# Reading an antibody interface, change by change

A proline, whose ring restricts the protein backbone, sits in a helical stretch of the site studied here, with strands and many charged side chains nearby. The target is a putative Se/S carrier protein-like domain-containing protein from a Fermentibacteria bacterium, possibly just one domain of it. The binder is an antibody Fv, with a heavy and a light chain.

Target sequence: MADHLYMIFKSMTHVLSAERTARKSGIFCRMVPIPREISTDCGMCISVKTQDGPAFLDAVKEKGLEPERVEEHEGSGPKSRCYYS

Starting binder: VH: QVQLVQSGAEVKETGESLNISCKVSGNSLKYYYISWVRQMPGNGLEWMGRILIEFGVTNYRPSFQGHVTISADKSTSTAYLQWRSLKASDTAMYYCARPGYYDGGGGRSYLSFDIWGQGTMVTVSS VL: EIVMTQSPLTLPVTPGAPASISCRSSQSLVDSDGDNYLDWYLQKPGQSPQLLIYLASNRASGVPDRFSGSGSGTDFTLKISRVEAEDVGVYYCMQSLSGTDFGQGTRLEIK

Folding the sequences together gives this model.
């Protein structure tokens, strides 16, 4: 059962800005690797609980941010790990 | 004020397709869920699934996955519940519902259904 | 899925008397932020459901204060301090922590 959403942004700069904006608005989120099902490249996205999806989206919209994709997910992060530098 | 207006009652035969709708009017939110809830005759409420309208992201109760399709048209603020081939067991009342806002009471309630449609009765005869 | 079990399933009540409905979940409904993701709904005869209580204990807008919710974790209670004729209907608890599951319903009747 999916209980989280992944918020996929076009760049790491947008991910960092979105995470900061959401946390300042009191919305818990986690920066997590993008699942391999969505992208073959390692990259980061934002995971939020399903119930917090609309609030997260409203908060980042106030800063001119909107994810390019939103995907459902089970748990707080993907099962597989990305390798980063 | 927000209203959820559902399409009218349907009388269908087994094997036919069906698409019922839930139009959201008066809504100022860009990002929101619509859930579908089934109530079989004489029975309780059953959550079927939800859609985040703006992005088309769906979550289904596992028992309904593959049996119905939830979709939306964001330009008309309309959610849909669709069957490819109806069964007699699909006879039920179908509600759409929207989660409300977080009020200042110390919790979050984006998944608490404070606005409901009027219901769509679907009758499937063999 | 979380199994939601209500008791009693039918509740005959004398007008003006108190009523109490129990809801138990197969898993804790407390999230990491301390909130209990448990709602109560009333479906009056011939009507759509209406939200009464959200997050275990908060009354929805317009709900009379004779309705109160309590409980935490896996055990929750809806109380009506003085039942009125307009309270007749089926009461459902609902969890929204992981997916969404309703209880089987409690039919409140005036006897």
């Amino acid at each position: 059962m999916a209980d989280h959403l992944y918020m996929i942004f076009k760049s790491m700069t947008h991910v960092l800005s979105a995470e900061r904006t959401a946390r300042k608005s009191g919305i818990f989120c986690r920066m997590v690797p993008i699942p391999r099902e969505i992208s073959t490249d390692c990259g980061m996205c934002i995971s939020v609980k399903t119930q917090d999806g609309p609030a997260f989206l409203d908060a980042v919209k106030e800063k001119g941010l909107e994810p390019e994709r939103v995907e459902e997910h089970e748990g707080s992060g993907p099962k597989s790990r990305c390798y980063y530098s | 004020q927000v209203q959820l207006v559902q399409s009218g009652a349907e009388v269908k035969e087994t094997g036919e397709s069906l698409n019922i709708s839930c139009k959201v009017s008066g809504n100022s939110l860009k990002y929101y869920y619509i859930s579908w809830v089934r109530q079989m005759p004489g029975n309780g409420l059953e959550w079927m699934g939800r859609i985040l309208i703006e992005f088309g992201v769906t979550n289904y109760r596992p028992s309904f996955q593959g049996h119905v399709t939830i979709s939306a048209d964001k330009s008309t603020s309309t959610a849909y519940l669709q069957w490819r081939s109806l069964k007699a067991s699909d006879t039920a009342m179908y509600y759409c519902a929207r989660p409300g806002y977080y009020d200042g009471g110390g919790g979050r309630s984006y998944l608490s259904f404070d606005i409901w449609g009027q219901g769509t009765m679907v009758t499937v005869s063999s | 899925e979380i199994v939601m079990t209500q008791s009693p399933l039918t509740l005959p009540v004398t007008p003006g008397a108190p009523a109490s409905i129990s809801c138990r979940s197969s898993q804790s409904l407390v999230d990491s932020d301390g909130d209990n993701y448990l709602d109560w709904y009333l479906q009056k005869p011939g009507q759509s459901p209406q939200l009464l209580i959200y997050l275990a204990s908060n009354r929805a807008s317009g709900v009379p204060d004779r309705f109160s919710g309590s409980g935490s974790g896996t055990d929750f209670t809806l109380k009506i301090s003085r039942v009125e004729a307009e309270d007749v209907g089926v009461y459902y608890c609902m969890q929204s922590l992981s997916g969404t599951d309703f209880g089987q319903g409690t039919r409140l009747e005036i006897k």

All structures and outcomes here are computed, not measured in an assay. Each variant is compared with the parent sequence, meaning the best design so far. Numbering runs sequentially along each chain, rather than by an antibody scheme. Binder residues are marked heavy or light, and unmarked residues belong to the target.

## The first heavy loop and its neighbours

Does changing heavy tyrosine 32 to glycine, heavy tyrosine 33 to isoleucine, heavy asparagine 59 to aspartate and light tyrosine 37 to glycine make the binder less effective? Yes, it is predicted to be far less effective, and no reliable bound structure emerges.

In the parent, heavy Tyr33 lies against the target's Thr50 and Pro54 and hydrogen-bonds to the Thr50 backbone, while heavy Tyr32 only grazes Pro54. Light Tyr37 rests on Gln51, and heavy Asn59 hydrogen-bonds to Glu72. The variant removes three rings and puts an acid where it could repel Glu72, so no single change can be blamed.

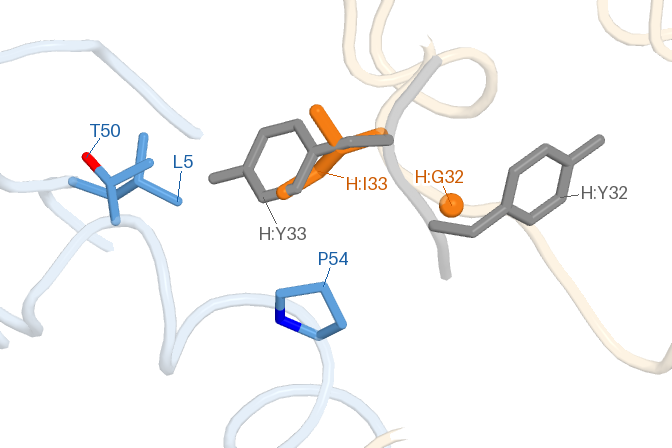
Heavy tyrosine 33 to isoleucine and tyrosine 32 to glycine are laid onto the parent's pose near target Leu5, Thr50 and Pro54, with old side chains gray, new ones orange and target residues blue. Throughout, dashed lines are the polar contacts of just the one model drawn; the text goes by what most predictions agree on, which may be fewer bonds.

Does changing heavy tyrosine 31 to leucine, heavy tyrosine 33 to glycine, heavy asparagine 59 to aspartate and light serine 32 to aspartate give a weaker binder? Yes, a far weaker one is predicted, again without a dependable pose.

Heavy Tyr31, in CDR-H1, normally covers the target's Pro54, Leu57, Asp58 and Lys61 and hydrogen-bonds to Glu66. Leucine cannot make that bond, and glycine leaves nothing of the heavy Tyr33 ring. Light Ser32 hardly reaches Lys49 in the parent. Both variants so far alter heavy positions 33 and 59, but neither separates their effects.

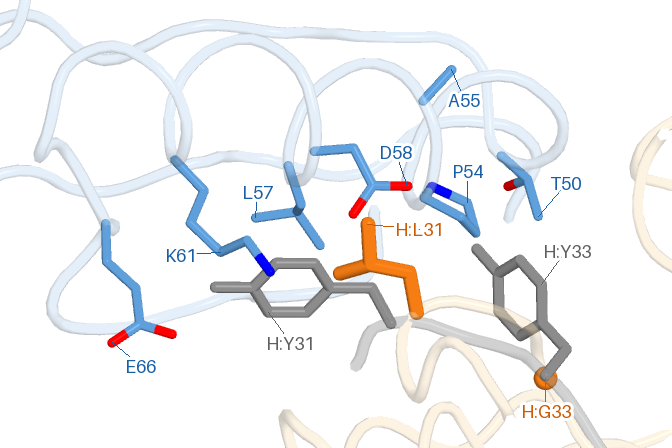
Heavy tyrosine 31 to leucine and tyrosine 33 to glycine are overlaid on the parent's pose beside target Thr50, Pro54, Leu57, Asp58, Lys61 and Glu66.

What outcome should we expect from heavy tyrosine 33 to aspartate alone? Binding is likely to be greatly impaired relative to the parent, and the model cannot place the binder with confidence.

Aspartate is too short to replace a ring lying on the target's Thr50 and Pro54, and it brings charge to a packed surface. Isoleucine and glycine also lack the ring and hydroxyl, so their loss could have contributed to both earlier results.

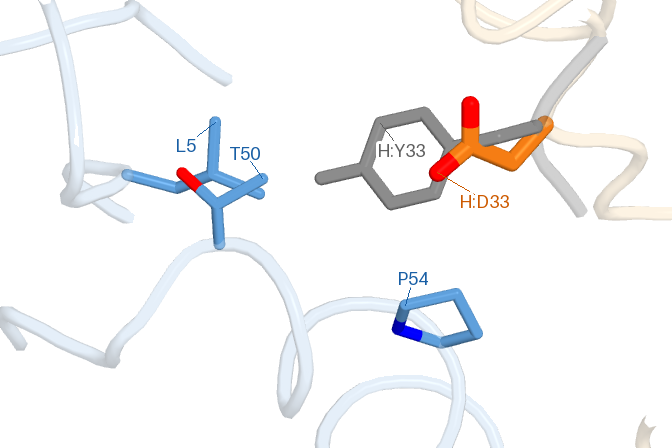
Heavy tyrosine 33 to aspartate is placed on the parent's pose near target Leu5, Thr50 and Pro54.

## The third loops of both chains

Does light glycine 99 to leucine improve, impair or maintain binding? It likely maintains it, and the parent stays.

The glycine, in CDR-L3, has no consistent target contact, whereas leucine reaches Met1. The pose shifts, adding packing between heavy Tyr31 and Glu66, plus hydrogen bonds from heavy Arg50 to the target's Thr50 and from the light Leu97 backbone to Gln51. Extra contacts need not add up to a better predicted interface.

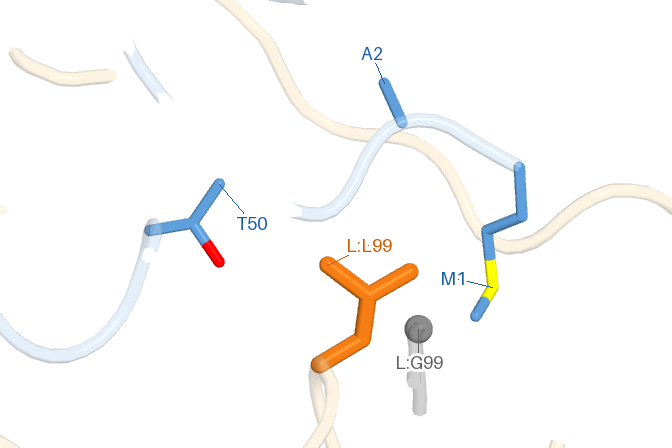
Light glycine 99 to leucine is shown with target Met1, Ala2 and Thr50.

Does heavy tyrosine 110 to alanine render the binder less effective? No, it is predicted to be more effective, and this variant becomes the parent.

Both side chains merely brush the target's Gln51, so the contacts do not explain the gain. One possibility is that dropping a bulky ring lets CDR-H3 settle more comfortably.

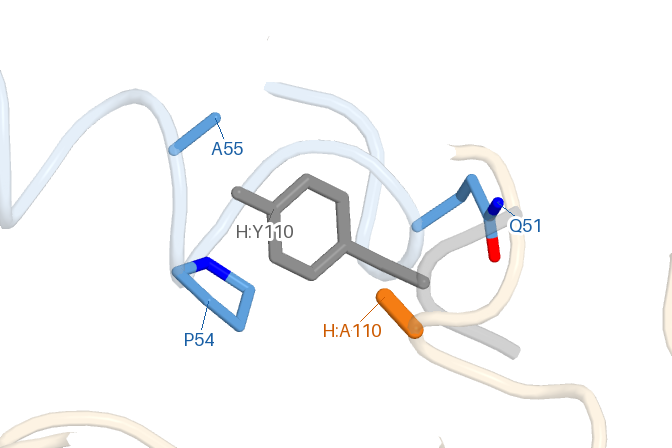
Heavy tyrosine 110 to alanine is shown near target Gln51, Pro54 and Ala55.

Does changing heavy alanine 110 back to tyrosine, heavy leucine 111 to isoleucine, light aspartate 33 to methionine and light serine 98 to aspartate weaken the binder? Yes, predicted binding is much weaker, with no trustworthy pose.

Besides undoing the previous gain, this removes the acid with which light Asp33 forms a salt bridge to the target's Lys49. It also reshapes heavy Leu111, which sits against Thr50 and Gln51. Light Ser98 only skims Met1 and Asp3, but an aspartate there might repel Asp3. Any of these could contribute.

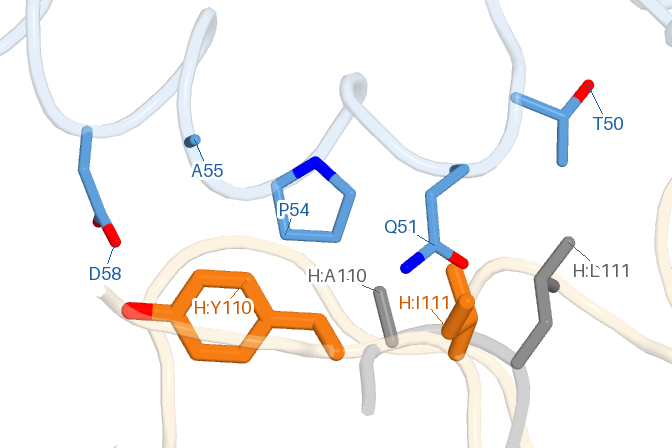
Heavy leucine 111 to isoleucine and alanine 110 to tyrosine are overlaid on the parent's pose by target Thr50, Gln51, Pro54, Ala55 and Asp58.

How should heavy tyrosine 102 to glutamate compare with the parent? Binding is likely to be severely impaired, and the bound arrangement becomes uncertain.

This CDR-H3 tyrosine has no persistent target contact in the parent, so no lost contact accounts for the result. Glutamate may be repelled by the target's nearby Asp52 and Asp58, or the ring may help hold the loop in shape.

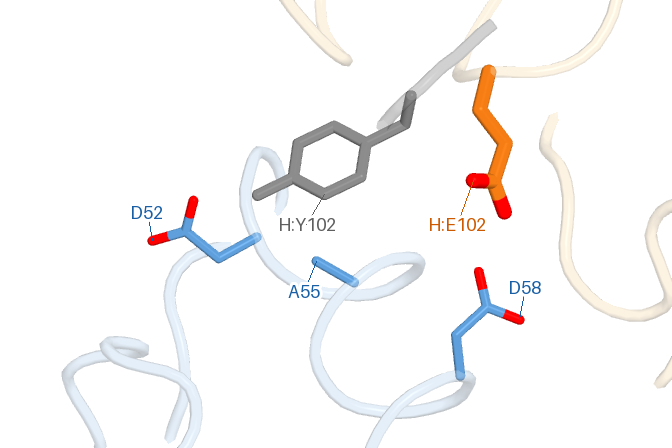
Heavy tyrosine 102 to glutamate is laid onto the parent's pose near target Asp52, Ala55 and Asp58.

Will light leucine 97 to glycine improve, impair or maintain binding? It likely maintains it, so the parent is kept.

The leucine touches the target's Met1 and Ala2, and its backbone hydrogen-bonds to that of Asp3. Glycine keeps only faint contact with Ala2 and Asp3, while heavy Ala110 gains packing against Pro54. The leucine's hold on the target's N-terminus appears dispensable.

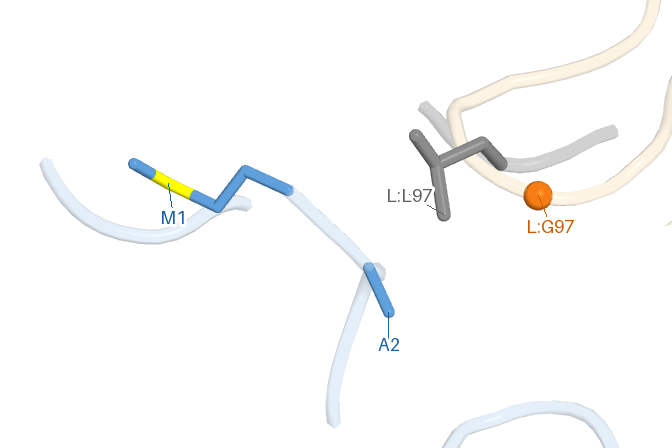
Light leucine 97 to glycine is shown beside target Met1 and Ala2.

## The heavy loops over the helix and strand

Does changing heavy arginine 50 to lysine, leucine 52 to glutamine, phenylalanine 55 to proline and leucine 111 to isoleucine, all in the same chain, make the binder less effective? Yes, far less by prediction, and no convincing complex forms in the model.

In the parent, heavy Arg50 makes salt bridges to the target's Asp3 and Glu72, which lysine may not span as well. Heavy Phe55 lies against Leu57, Glu66, Pro67 and Val70, and proline would both shrink that contact and constrain CDR-H2. Heavy Leu52 just brushes Leu5, Leu57 and Val70, while heavy Leu111 meets Thr50 and Gln51. The individual effects cannot be separated.

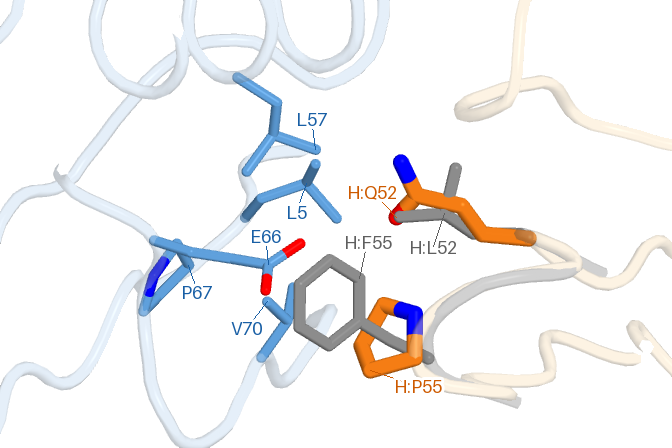
Heavy phenylalanine 55 to proline and leucine 52 to glutamine are overlaid on the parent's pose with target Leu5, Leu57, Glu66, Pro67 and Val70.

Does heavy tyrosine 31 to tryptophan make this a weaker binder? Yes, a much weaker one is predicted.

Tryptophan still covers the target's Pro54, Leu57, Asp58 and Lys61, but the hydrogen bond to Glu66 disappears. Heavy Lys30 also ends up near the similarly charged Lys61, although heavy Ala110 gains contact with Pro54. A larger ring seems no substitute for a well-placed hydroxyl.

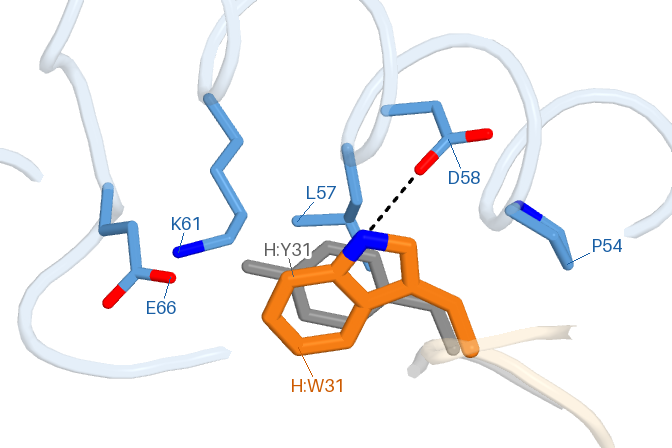
Heavy tyrosine 31 to tryptophan is shown against target Pro54, Leu57, Asp58, Lys61 and Glu66.

What is the expected outcome of heavy tyrosine 31 to valine? Binding is likely impaired relative to the parent, though less severely than with tryptophan.

Valine keeps contact with the target's Pro54, Leu57 and Asp58, but loses both Lys61 and the Glu66 bond. Elsewhere, heavy Glu54 gains a salt bridge to Lys61, and light Ser32 a hydrogen bond to Lys49. These may soften the loss.

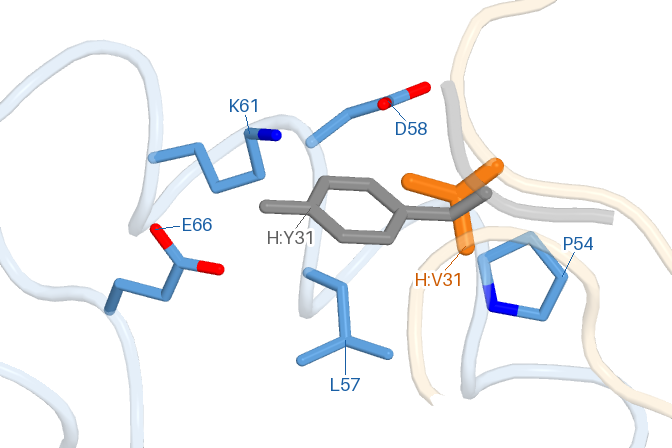
Heavy tyrosine 31 to valine is shown with target Pro54, Leu57, Asp58, Lys61 and Glu66.

Does heavy valine 57 to alanine improve, impair or maintain binding? It likely improves it, and the change is carried into the parent.

Valine, in CDR-H2, presses on the target's strand at Val70, Glu71 and Glu72. Alanine keeps the first two contacts, and light Ser32 gains a hydrogen bond to Lys49. A smaller side chain may let the Fv seat better, though the contacts alone do not establish this.

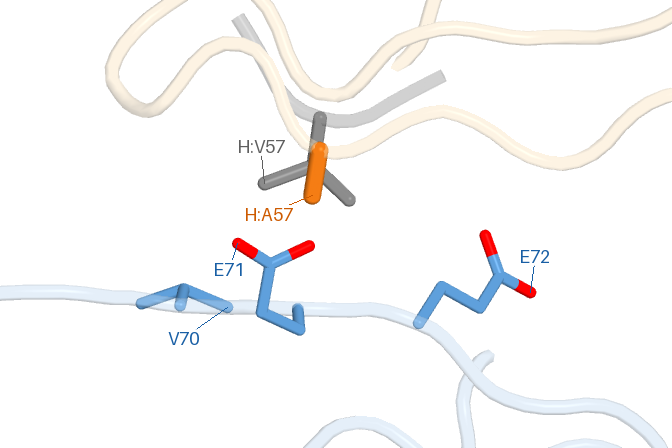
Heavy valine 57 to alanine is shown beside target Val70, Glu71 and Glu72.

Does heavy tyrosine 31 to aspartate leave the binder less effective? Yes, it is predicted to be far less effective.

Of the tyrosine's contacts, only the one with the target's Leu57 survives, and the new negative charge is probably unwelcome near Asp58 and Glu66. Tryptophan, valine and aspartate all lose the Glu66 hydrogen bond, which suggests this position needs tyrosine's combination of shape and hydroxyl.

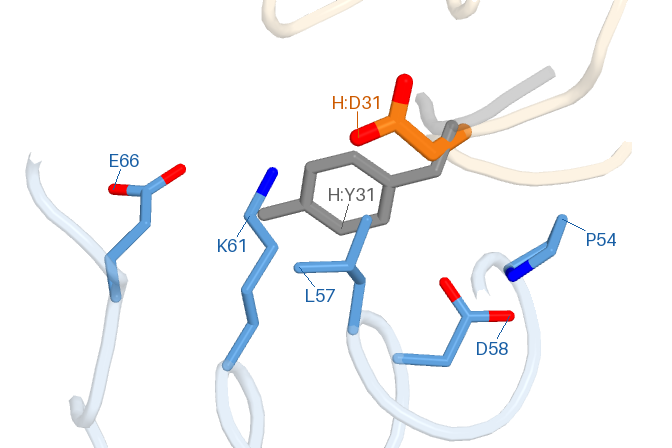
Heavy tyrosine 31 to aspartate is shown near target Pro54, Leu57, Asp58, Lys61 and Glu66.

## Packing sites across both chains

Does heavy leucine 111 to serine produce a weaker binder? Yes, a far weaker one is expected, and the model finds no secure pose.

Leucine rests on the target's Thr50 and Gln51, and small, polar serine probably cannot fill that space. Isoleucine appeared here only alongside other changes, so whether it could serve remains open.

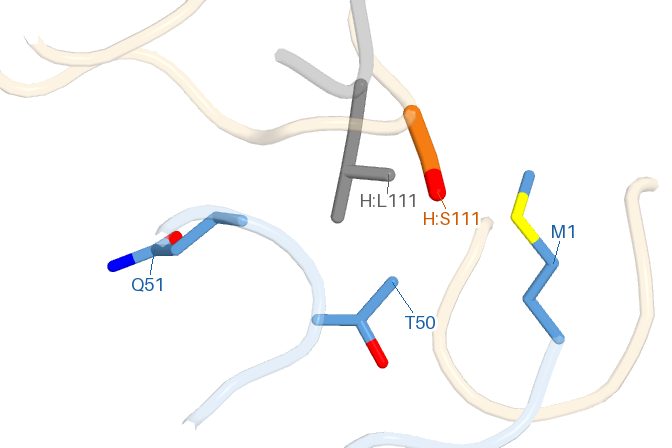
Heavy leucine 111 to serine is shown with target Met1, Thr50 and Gln51.

How is light leucine 97 to phenylalanine expected to fare? Binding is likely comparable to that of the parent, which stays in place.

Phenylalanine keeps the contact with the target's Ala2 and the backbone bond to Asp3, and adds packing on Met1. Meanwhile, light Ser32 loses its bond to Lys49. With glycine also tolerated, side-chain size appears to matter little here.

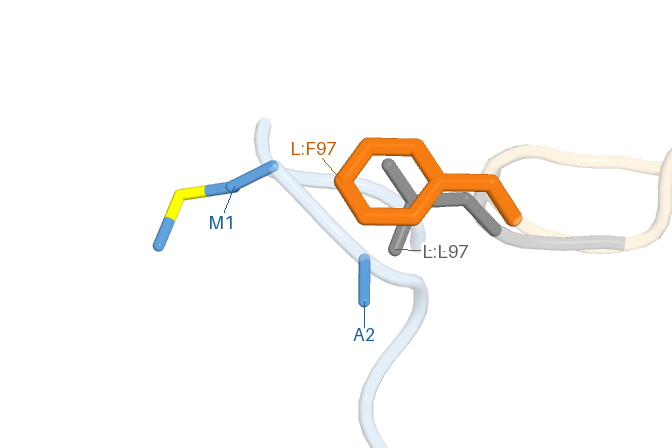
Light leucine 97 to phenylalanine is shown beside target Met1 and Ala2.

Will heavy phenylalanine 55 to alanine improve, impair or maintain binding? It likely impairs it greatly, leaving no well-defined pose.

A methyl group cannot cover the largely nonpolar patch that the ring occupies across the target's Leu57, Glu66, Pro67 and Val70. This single change suggests that the ring is an anchor, consistent with the earlier proline-containing variant.

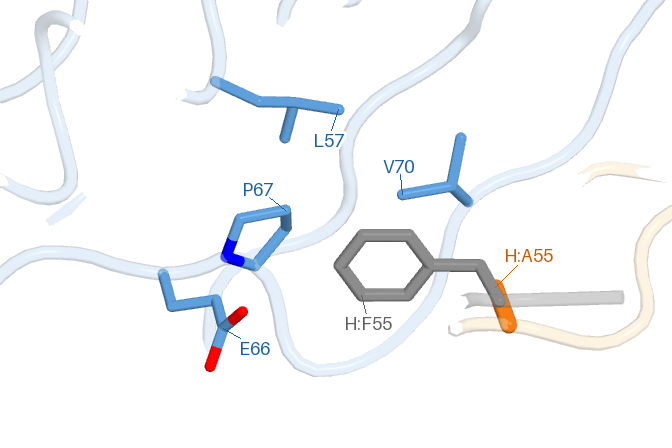
Heavy phenylalanine 55 to alanine is laid onto the parent's pose by target Leu57, Glu66, Pro67 and Val70.

Does changing heavy isoleucine 53 to valine, heavy phenylalanine 55 to tyrosine, light aspartate 35 to asparagine and light serine 96 to threonine render the binder less effective? No, it is predicted to be more effective, and all four changes are kept.

Heavy Tyr55 retains the target's Leu57, Pro67 and Val70, exchanges packing on Glu66 for Arg69, and adds a hydrogen bond to the Pro67 backbone. Heavy Lys30 gains a salt bridge to Glu66, and heavy Glu54 no longer sits close to that like charge. The other three positions have no regular target contact before or after. The tyrosine is a plausible contributor, but no variant tests it alone.

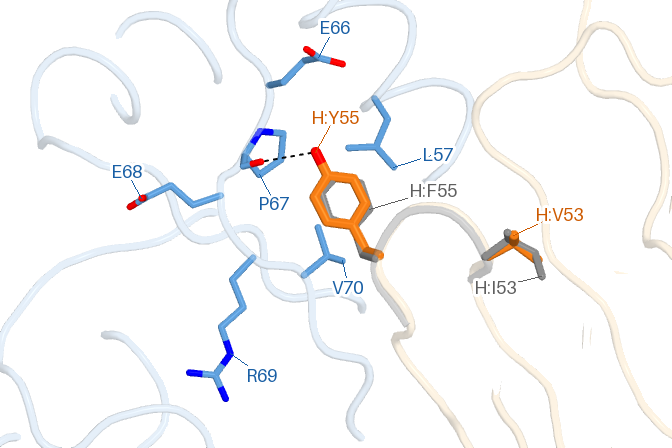
Heavy phenylalanine 55 to tyrosine and isoleucine 53 to valine are shown with target Leu57, Glu66, Pro67, Glu68, Arg69 and Val70.

## The whole interface

That variant is the best overall, with a confidently modelled interface and far better predicted binding than the start. It carries heavy Val53, Tyr55, Ala57 and Ala110, together with light Asn35 and Thr96.

Final binder: VH: QVQLVQSGAEVKETGESLNISCKVSGNSLKYYYISWVRQMPGNGLEWMGRILVEYGATNYRPSFQGHVTISADKSTSTAYLQWRSLKASDTAMYYCARPGYYDGGGGRSALSFDIWGQGTMVTVSS VL: EIVMTQSPLTLPVTPGAPASISCRSSQSLVDSDGNNYLDWYLQKPGQSPQLLIYLASNRASGVPDRFSGSGSGTDFTLKISRVEAEDVGVYYCMQTLSGTDFGQGTRLEIK

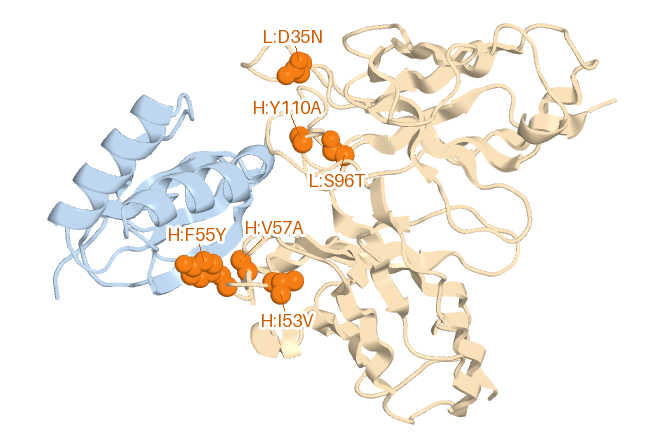
The final complex is shown with the target pale blue, the binder pale orange and side chains that differ from the start as orange spheres.

What does this target want from a binder? The predictions favor tyrosines at heavy 31 and 33, covering the helical surface around Pro54 and bonding to Glu66 and the Thr50 backbone. They also favor an aromatic ring at heavy 55 against Leu57, Pro67 and Val70, leucine at heavy 111 against Thr50 and Gln51, and tyrosine at heavy 102, which meets Pro54 in the final model.

Polar contacts surround this core, although none is tested alone. Heavy Arg50 and Asn59 engage Asp3 and Glu72, heavy Lys30 pairs with Glu66, light Asp31 and Ser32 hold Lys49, and light Tyr37 bonds to Gln51.

Alanine is favored at heavy 57 and 110, while light 97 and 99 tolerate quite different sizes. The predictions argue against shrinking the anchors, enlarging heavy 31 to tryptophan, or placing acids at heavy 31, 33 or 102 on this already acidic surface.